# Swapping side chains on a minibinder for ketosteroid isomerase

Target, ketosteroid isomerase from Chitinophagaceae: MENATKKTVESFLNALLNGDMETVAGLIHPDVKWTQPGNNRFSGIRNSAAEVFEMSAGWQAVSEGTFRLTGFSPIGVNGDEVACILHFKATSPGDGLDIDNIDVYSVRDNKIASAKIFSLDQQAEDSFWGN

Starting minibinder, 75 residues: MSERERKRRERAERLIKIIGSVLKYLKLYVIAKLKEVPSSDGGNDDDIEEAVEKIIKVVIRALRELIEVFEEKEE

This is the structural model for those sequences.
Amino acid sequence: MENATKKTVESFLNALLNGDMETVAGLIHPDVKWTQPGNNRFSGIRNSAAEVFEMSAGWQAVSEGTFRLTGFSPIGVNGDEVACILHFKATSPGDGLDIDNIDVYSVRDNKIASAKIFSLDQQAEDSFWGN
Amino acid sequence: MSERERKRRERAERLIKIIGSVLKYLKLYVIAKLKEVPSSDGGNDDDIEEAVEKIIKVVIRALRELIEVFEEKEE
């Protein structure tokens, strides 16, 4: 029961896992709605691919270049949405970050149209990212 | 080379690495912003200028963070 929606999300996450940022950029809808959870400097809604890339530059600045996706697994598909568990790691600053998120992505025009992010350890994320 | 010089050099090398990581995503940001500019009649100068101004602001913020980290050692 695999469909084009799941394949788009897997291509996006595989590209991100492998650092293939040209492929990542091509799989994000220019009008993407990207929602970060919690109460930290990156929390909130972003409404364009440009804003997502600006946020991603911020992740590298705060994490001193060490923040990475280290793994993912799709959990389920419902229509144009895919839920995934994602594993993230940063080794700096301080003790770093080693957490999992659940991300729900939607797909439109074979691109990521929205992302809603759920942290499995919001307190650790809020503390690491700061304000 | 003195120990103080070595520590300063190591910090500078780390800051350069951080900037390299940041610049990868700033490149994607620039491309995305330029794609937002209408081009049907040879470009809208105001839209292009706005995109360039935003790019410059983001780059300046990244450089300010680098300078602050480099100087923070003396506190």
């Amino acid at each position: 029961m695999e469909n084009a929606t799941k394949k788009t999300v897997e291509s996006f996450l595989n590209a991100l896992l492998n650092g293939d940022m040209e492929t990542v950029a091509g799989l994000i809808h220019p009008d993407v709605k990207w929602t970060q959870p919690g109460n930290n400097r990156f929390s909130g809604i972003r409404n364009s691919a440009a804003e997502v890339f600006e946020m991603s530059a911020g992740w590298q600045a705060v994490s001193e270049g060490t923040f990475r996706l280290t793994g993912f697994s799709p959990i389920g598909v419902n229509g144009d949405e895919v839920a995934c568990i994602l594993h993230f790691k940063a080794t700096s600053p301080g003790d770093g970050l080693d957490i999992d998120n659940i991300d729900v992505y939607s797909v439109r025009d074979n691109k990521i149209a929205s992302a809603k992010i759920f942290s499995l350890d919001q307190q650790a994320e809020d503390s690491f990212w700061g304000n | 080379m003195s120990e103080r010089e070595r520590k300063r050099r190591e910090r500078a090398e780390r800051l350069i690495k951080i900037i390299g990581s940041v610049l990868k995503y700033l490149k994607l940001y620039v491309i995305a912003k330029l794609k937002e500019v209408p081009s049907s009649d040879g470009g809208n100068d105001d839209d292009i200028e706005e995109a360039v101004e935003k790019i410059i602001k983001v780059v300046i913020r990244a450089l300010r963070e680098l300078i602050e980290v480099f100087e923070e050692k003396e506190e």

The site is mostly helical. Target A50, A57 and A61 offer small nonpolar side chains, with the larger M21 and F53 toward one end and polar E54, S56, Q60 and E64 alongside. The binder lays helix 1 along this surface, while its R61 reaches over from helix 2 to target E54.

All structures and binding changes here are computed, coming from a model's assessment of each interface rather than from measurements. Each variant is compared with its parent, the best design so far, and every swap is on the binder.

## 1. V22Y+L28F

The predicted effect of V22Y+L28F on binding is severely detrimental. In the parent, binder V22 rests against target Q60 and A61, and binder L28 against target M21 and F53. The variant cannot be placed reliably, so it has no new contacts to read. Tyrosine may be too large for the space valine fills, though neither swap is tested alone.

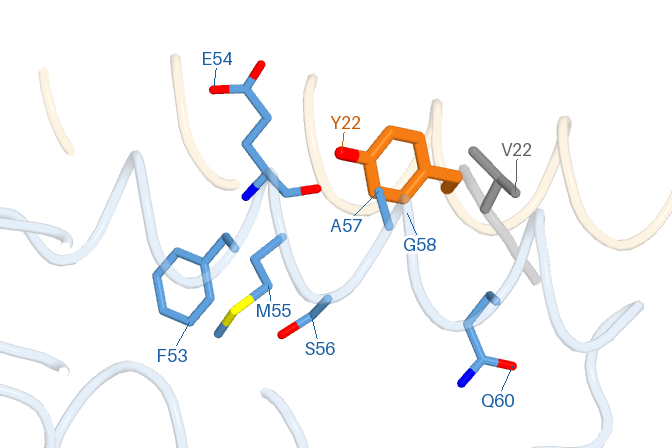
V22Y laid onto the parent's pose near target A57 and Q60, with the old side chain gray, the new one orange and target residues blue. Each close-up shows one of several predicted models, with close polar atoms joined by dashes; some don't hold up in repeat predictions, and the text doesn't count them.

## 2. Y25H+L28F

Honestly, the Y25H+L28F mutant looks like a wash in the prediction, so the parent stays. Histidine keeps the tyrosine's contacts with target M21, S56, A57 and Q60, and adds a hydrogen bond to that serine. Binder F28 reaches past target M21 and F53 to E22 and A25. Both rings seem to fit, but the extra contacts bring no net gain.

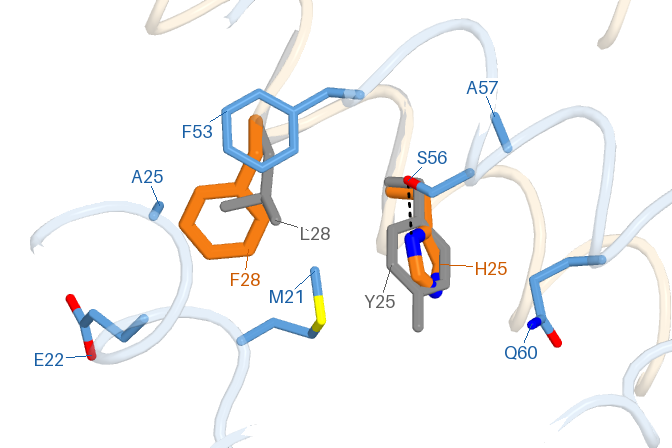
Y25H+L28F beside target M21, A25, F53, S56 and Q60.

## 3. S21V+L28F

The S21V+L28F mutation is predicted to compromise affinity for the target. Valine keeps the serine's contact with target Q60 and adds G65, while binder F28 has the same neighbors as in variant 2. That comparison casts suspicion on S21V, perhaps because a branched, nonpolar residue suits this polar spot and the helix less well. It isn't proof, since Y25H could have masked a cost of L28F.

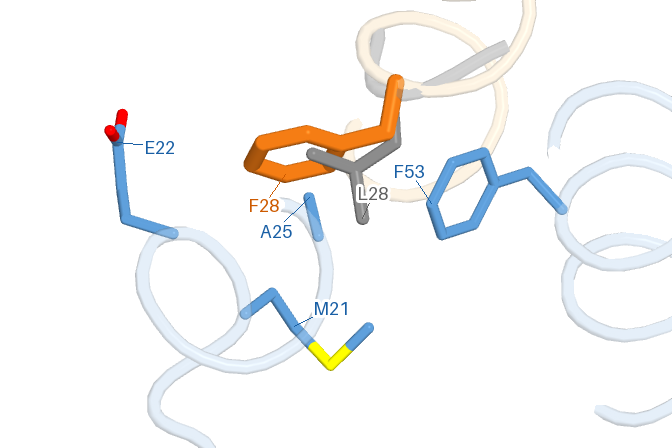
L28F among target M21, E22, A25 and F53.

## 4. R14L+K54Y

Modelled consequence of R14L+K54Y: weakened binding. Binder R14 forms a salt bridge with target E64 and a hydrogen bond to target S92. Leucine can make neither and only grazes the glutamate. Binder position 54 has no lasting contact before or after, so those lost polar interactions are the likelier cause.

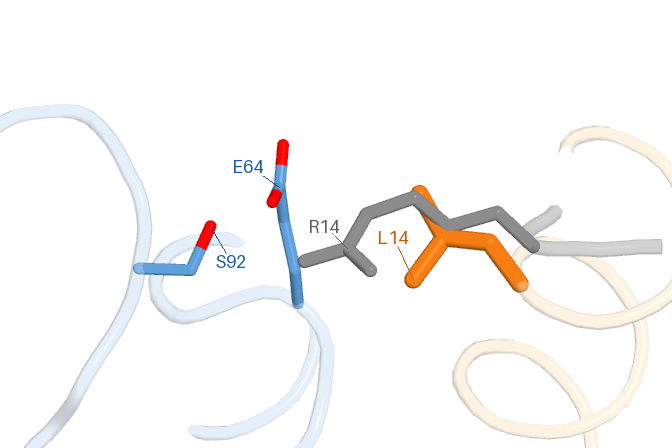
R14L next to target E64 and S92.

## 5. Y29F+A32V

The computed effect of Y29F+A32V on binding is strongly detrimental. The parent's Y29 lies on target A50 and E54, and its A32 on target A50 and F53, but the variant has no trustworthy docked arrangement. Removing a hydroxyl near a glutamate could matter, as could putting a branched valine into the helix. This pair doesn't separate the two.

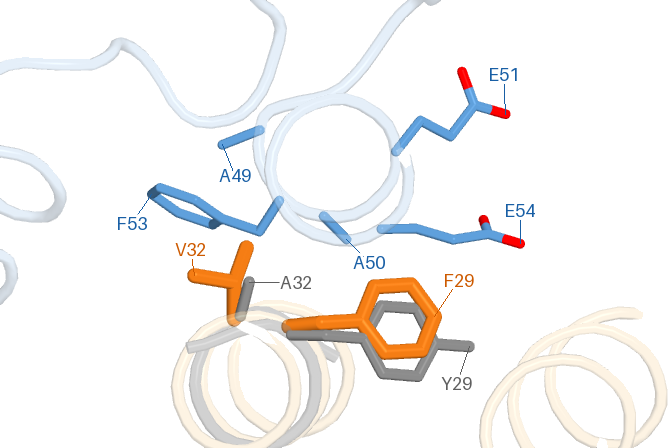
Y29F+A32V facing target A49, A50, F53 and E54.

## 6. Y25E+R61E

Honestly, the Y25E+R61E mutant looks like a big step backward in the model, which no longer settles on a binding mode. Binder Y25 normally covers target M21, S56, A57 and Q60, and binder R61 pairs with target E54. The swaps would put a charge on a partly nonpolar patch and replace a salt bridge with like charges, both plausibly costly.

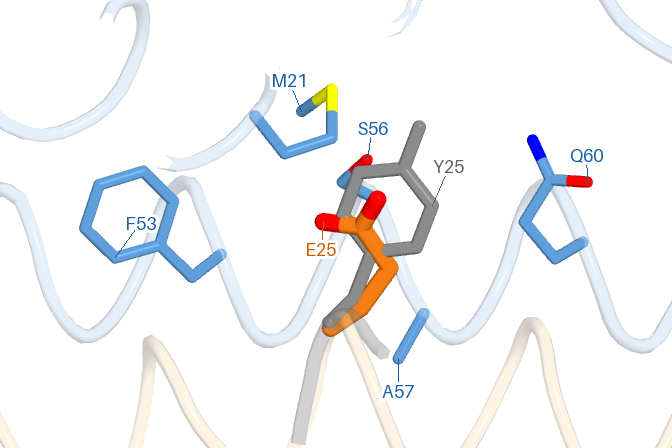
Y25E near target M21, S56, A57 and Q60.

## 7. R14K+I18S

The R14K+I18S mutation is expected to spare affinity for the target, and it isn't carried forward. Lysine reproduces arginine's salt bridge to target E64 and hydrogen bond to target S92. Serine still touches target E64, as isoleucine does. Read with variant 4, this suggests that this parent benefits from a positive charge at 14 and needs little bulk at 18.

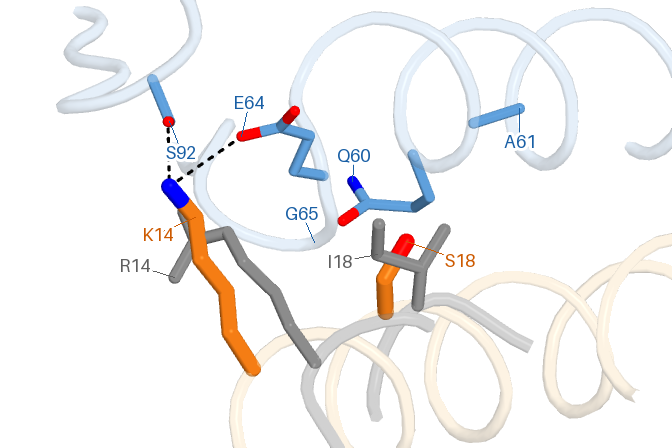
R14K+I18S around target Q60, E64 and S92.

## 8. K33I+R61E

Predicted consequence of K33I+R61E: weakened binding. Binder position 33 touches target A50 with either side chain, but binder E61 gives up the salt bridge to target E54 and finds no replacement. The charge reversal is the likelier culprit, consistent with variant 6, although it never appears alone.

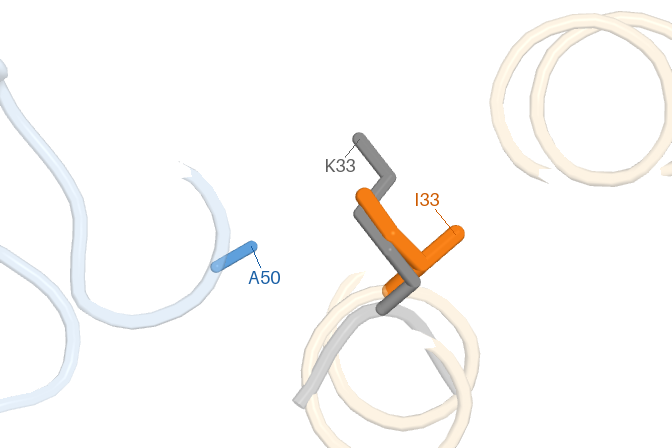
K33I beside target A50.

## 9. A62T

The predicted effect of A62T on binding is favorable. Alanine has no consistent contact here, whereas threonine reaches target A57. Elsewhere, binder Y29 picks up target F53, and binder V69 meets target V62 and E64. The slightly larger side chain may fill a gap and help seat helix 2. This swap stands alone, so it earns the credit, and the variant becomes the parent.

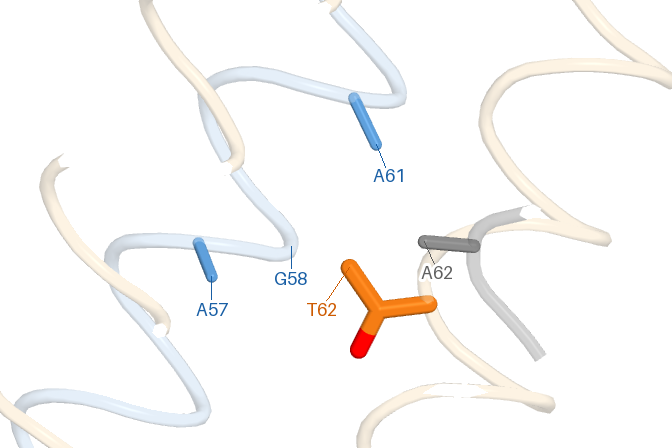
A62T opposite target A57, G58 and A61.

## 10. V69R

Honestly, the V69R mutant looks like a wash in the model. Valine touches target V62 and E64, while arginine keeps only the former and brings its positive charge near target R41. Binder L66 also loses touch with target A61. Those changes sound unfavorable, so the contacts don't explain the even result. The parent keeps its valine.

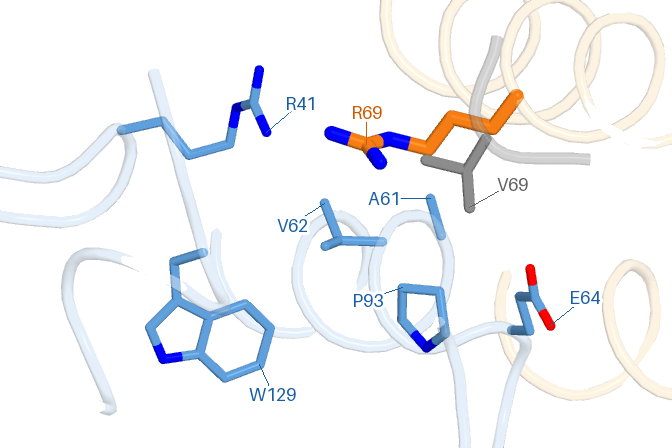
V69R near target R41, V62 and E64.

## 11. Y25Q

The Y25Q mutation leaves predicted affinity about where it is, and the parent is unchanged. Glutamine loses target M21 but stays against target S56, A57 and Q60, hydrogen bonding to the serine. Binder K24 also gains a hydrogen bond to the backbone of target G19. The polar gains may offset the lost packing, so a ring seems optional here.

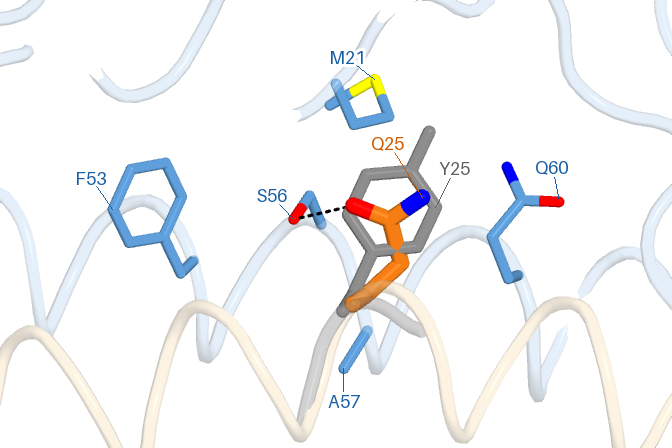
Y25Q alongside target M21, S56, A57 and Q60.

## 12. V22F+V58I

Computed consequence of V22F+V58I: greatly weakened binding. The parent's V22 sits on target Q60 and A61, and its V58 on target E54. With both enlarged, no dependable complex emerges. As in variant 1, an aromatic ring at binder position 22 may crowd the target helix, though V58I could contribute.

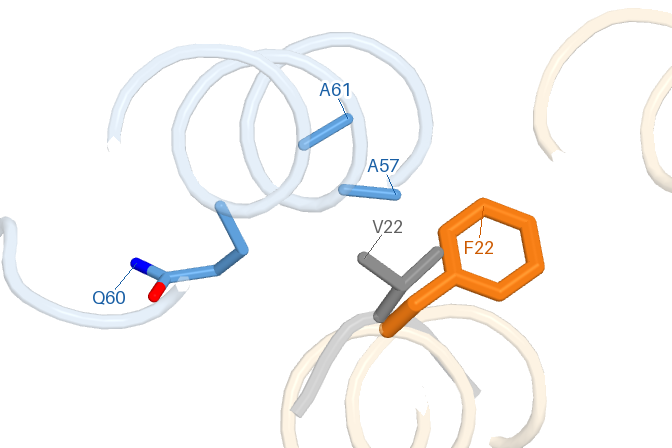
V22F facing target A57, Q60 and A61.

## 13. A32F+E72K

The modelled effect of A32F+E72K on binding is favorable, and both swaps join A62T in the parent. Phenylalanine keeps alanine's contacts with target A50 and F53 and extends to target A25 and A49. It probably fills nonpolar space that alanine, or the short valine of variant 5, cannot reach. Binder position 72 makes no stable contact either way, but its charge reversal could still help at a distance.

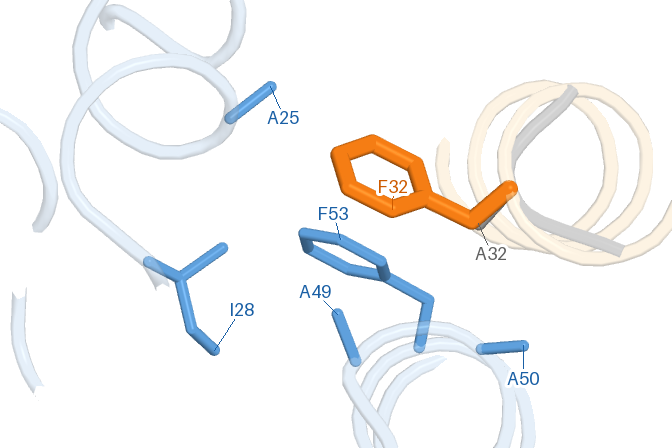
A32F among target A25, I28, A49, A50 and F53.

## 14. K24A+E36D

Honestly, the K24A+E36D mutant looks like a major step backward in the prediction. Trimming binder K24 removes its contact with target M21. Binder E36 only skims target S48 and A50, and the shorter aspartate ends up near the like-charged target D31. Lost packing and new repulsion may both play a part.

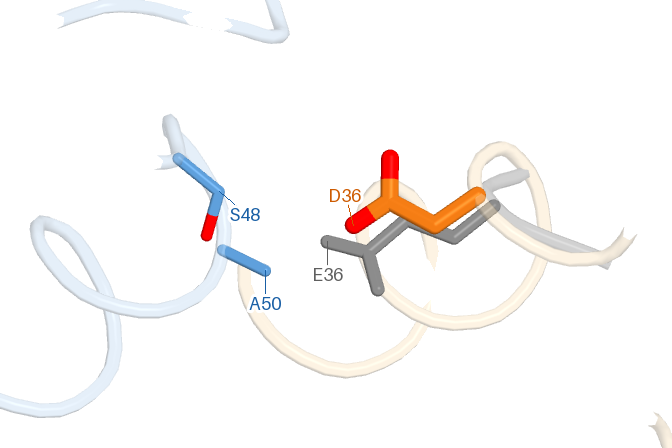
E36D near target S48 and A50.

## 15. V22L+L28S

The V22L+L28S mutation is predicted to compromise affinity severely, leaving the binder's placement uncertain. Leucine adds bulk where binder V22 meets target Q60 and A61, and serine removes the nonpolar surface that binder L28 offers target M21 and F53. Every enlargement at 22 has gone this way, but always with a second swap, so a size limit remains an inference.

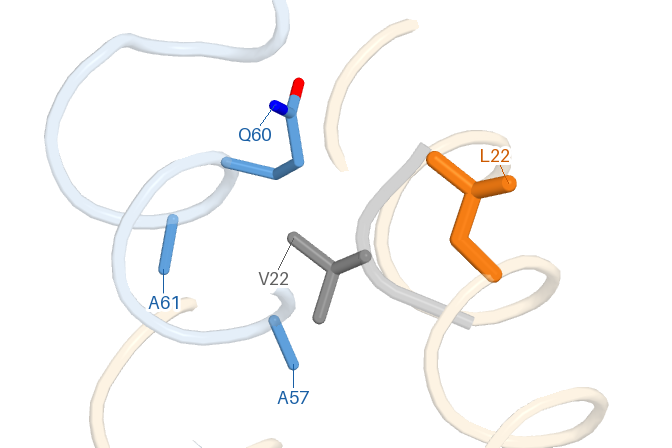
V22L laid onto the parent's pose beside target A57, Q60 and A61.

## 16. R14M+K33M

Expected consequence of R14M+K33M: much weaker binding. Little changes locally: binder R14 already lacks a regular partner in this parent, as does its replacement, and binder M33 keeps the contact with target A50. The losses are on helix 2, where binder T62, V69 and K73 let go of target A57, V62 and S92, respectively. Removing positive charge near an acidic surface might shift the binder, but the local contacts don't explain the drop.

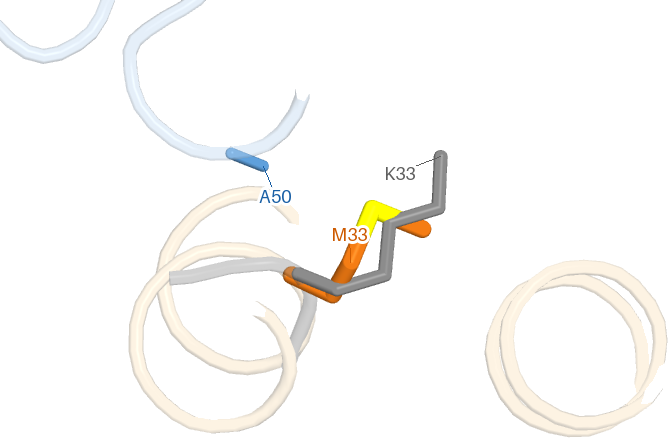
K33M next to target A50.

## 17. I18A+V69R

The predicted effect of I18A+V69R on binding is favorable, and both swaps are kept. Alanine retains isoleucine's contact with target E64. Arginine preserves valine's contacts with target V62 and E64 and adds a hydrogen bond to the V62 backbone, despite lying near target R41. Binder E65 and F70 also gain contacts with target A61 and E64, respectively. Since V69R alone is neutral in variant 10, the gain may depend on I18A or on the swaps adopted in between.

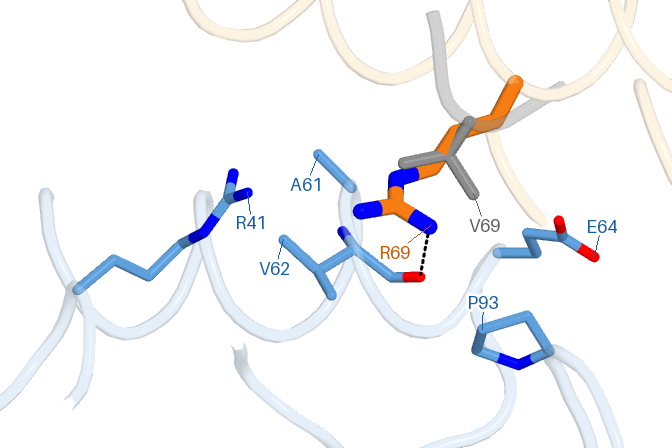
V69R among target R41, A61, V62 and E64.

## The resulting design and what the target wants

The best design carries I18A+A32F+A62T+V69R+E72K. It is predicted to bind far better than the start, with a confidently modelled interface.

Its sequence: MSERERKRRERAERLIKAIGSVLKYLKLYVIFKLKEVPSSDGGNDDDIEEAVEKIIKVVIRTLRELIERFEKKEE

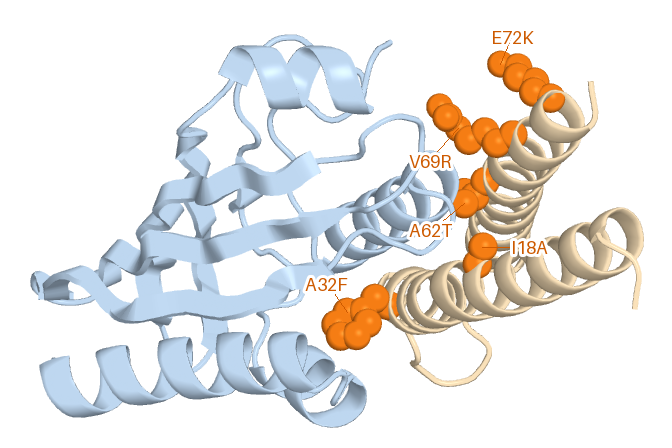
The whole complex, with the target pale blue, the binder pale orange and side chains that differ from the start as orange spheres.

On binder helix 1, the predictions favor nonpolar side chains sized to the surface. Compact V22 suits target Q60 and A61, while binder L28, Y29 and F32 surround target F53, with the added ring reaching target A25, I28 and A49. Binder K24 covers target M21, and binder E36 hydrogen bonds to target S48. Binder position 25 accepts tyrosine, glutamine or, alongside L28F, histidine, and position 18 can be small.

On helix 2, they favor threonine at 62 against target A57, flanked by complementary charges. Binder R61, E65 and K73 form salt bridges with target E54, R41 and E64, respectively. That lysine also bonds to target S92, filling the role binder R14 has at the start. Binder position 69 can cover target V62 with valine or arginine.

The predictions argue against extra bulk at binder position 22, acids at 25 or 61, shortened side chains at 24, 28 or 36, and nonpolar replacements at 14 or 33. They also disfavor the variants carrying S21V or Y29F+A32V. All these warnings come from paired swaps, so treat the blame on any single position as provisional.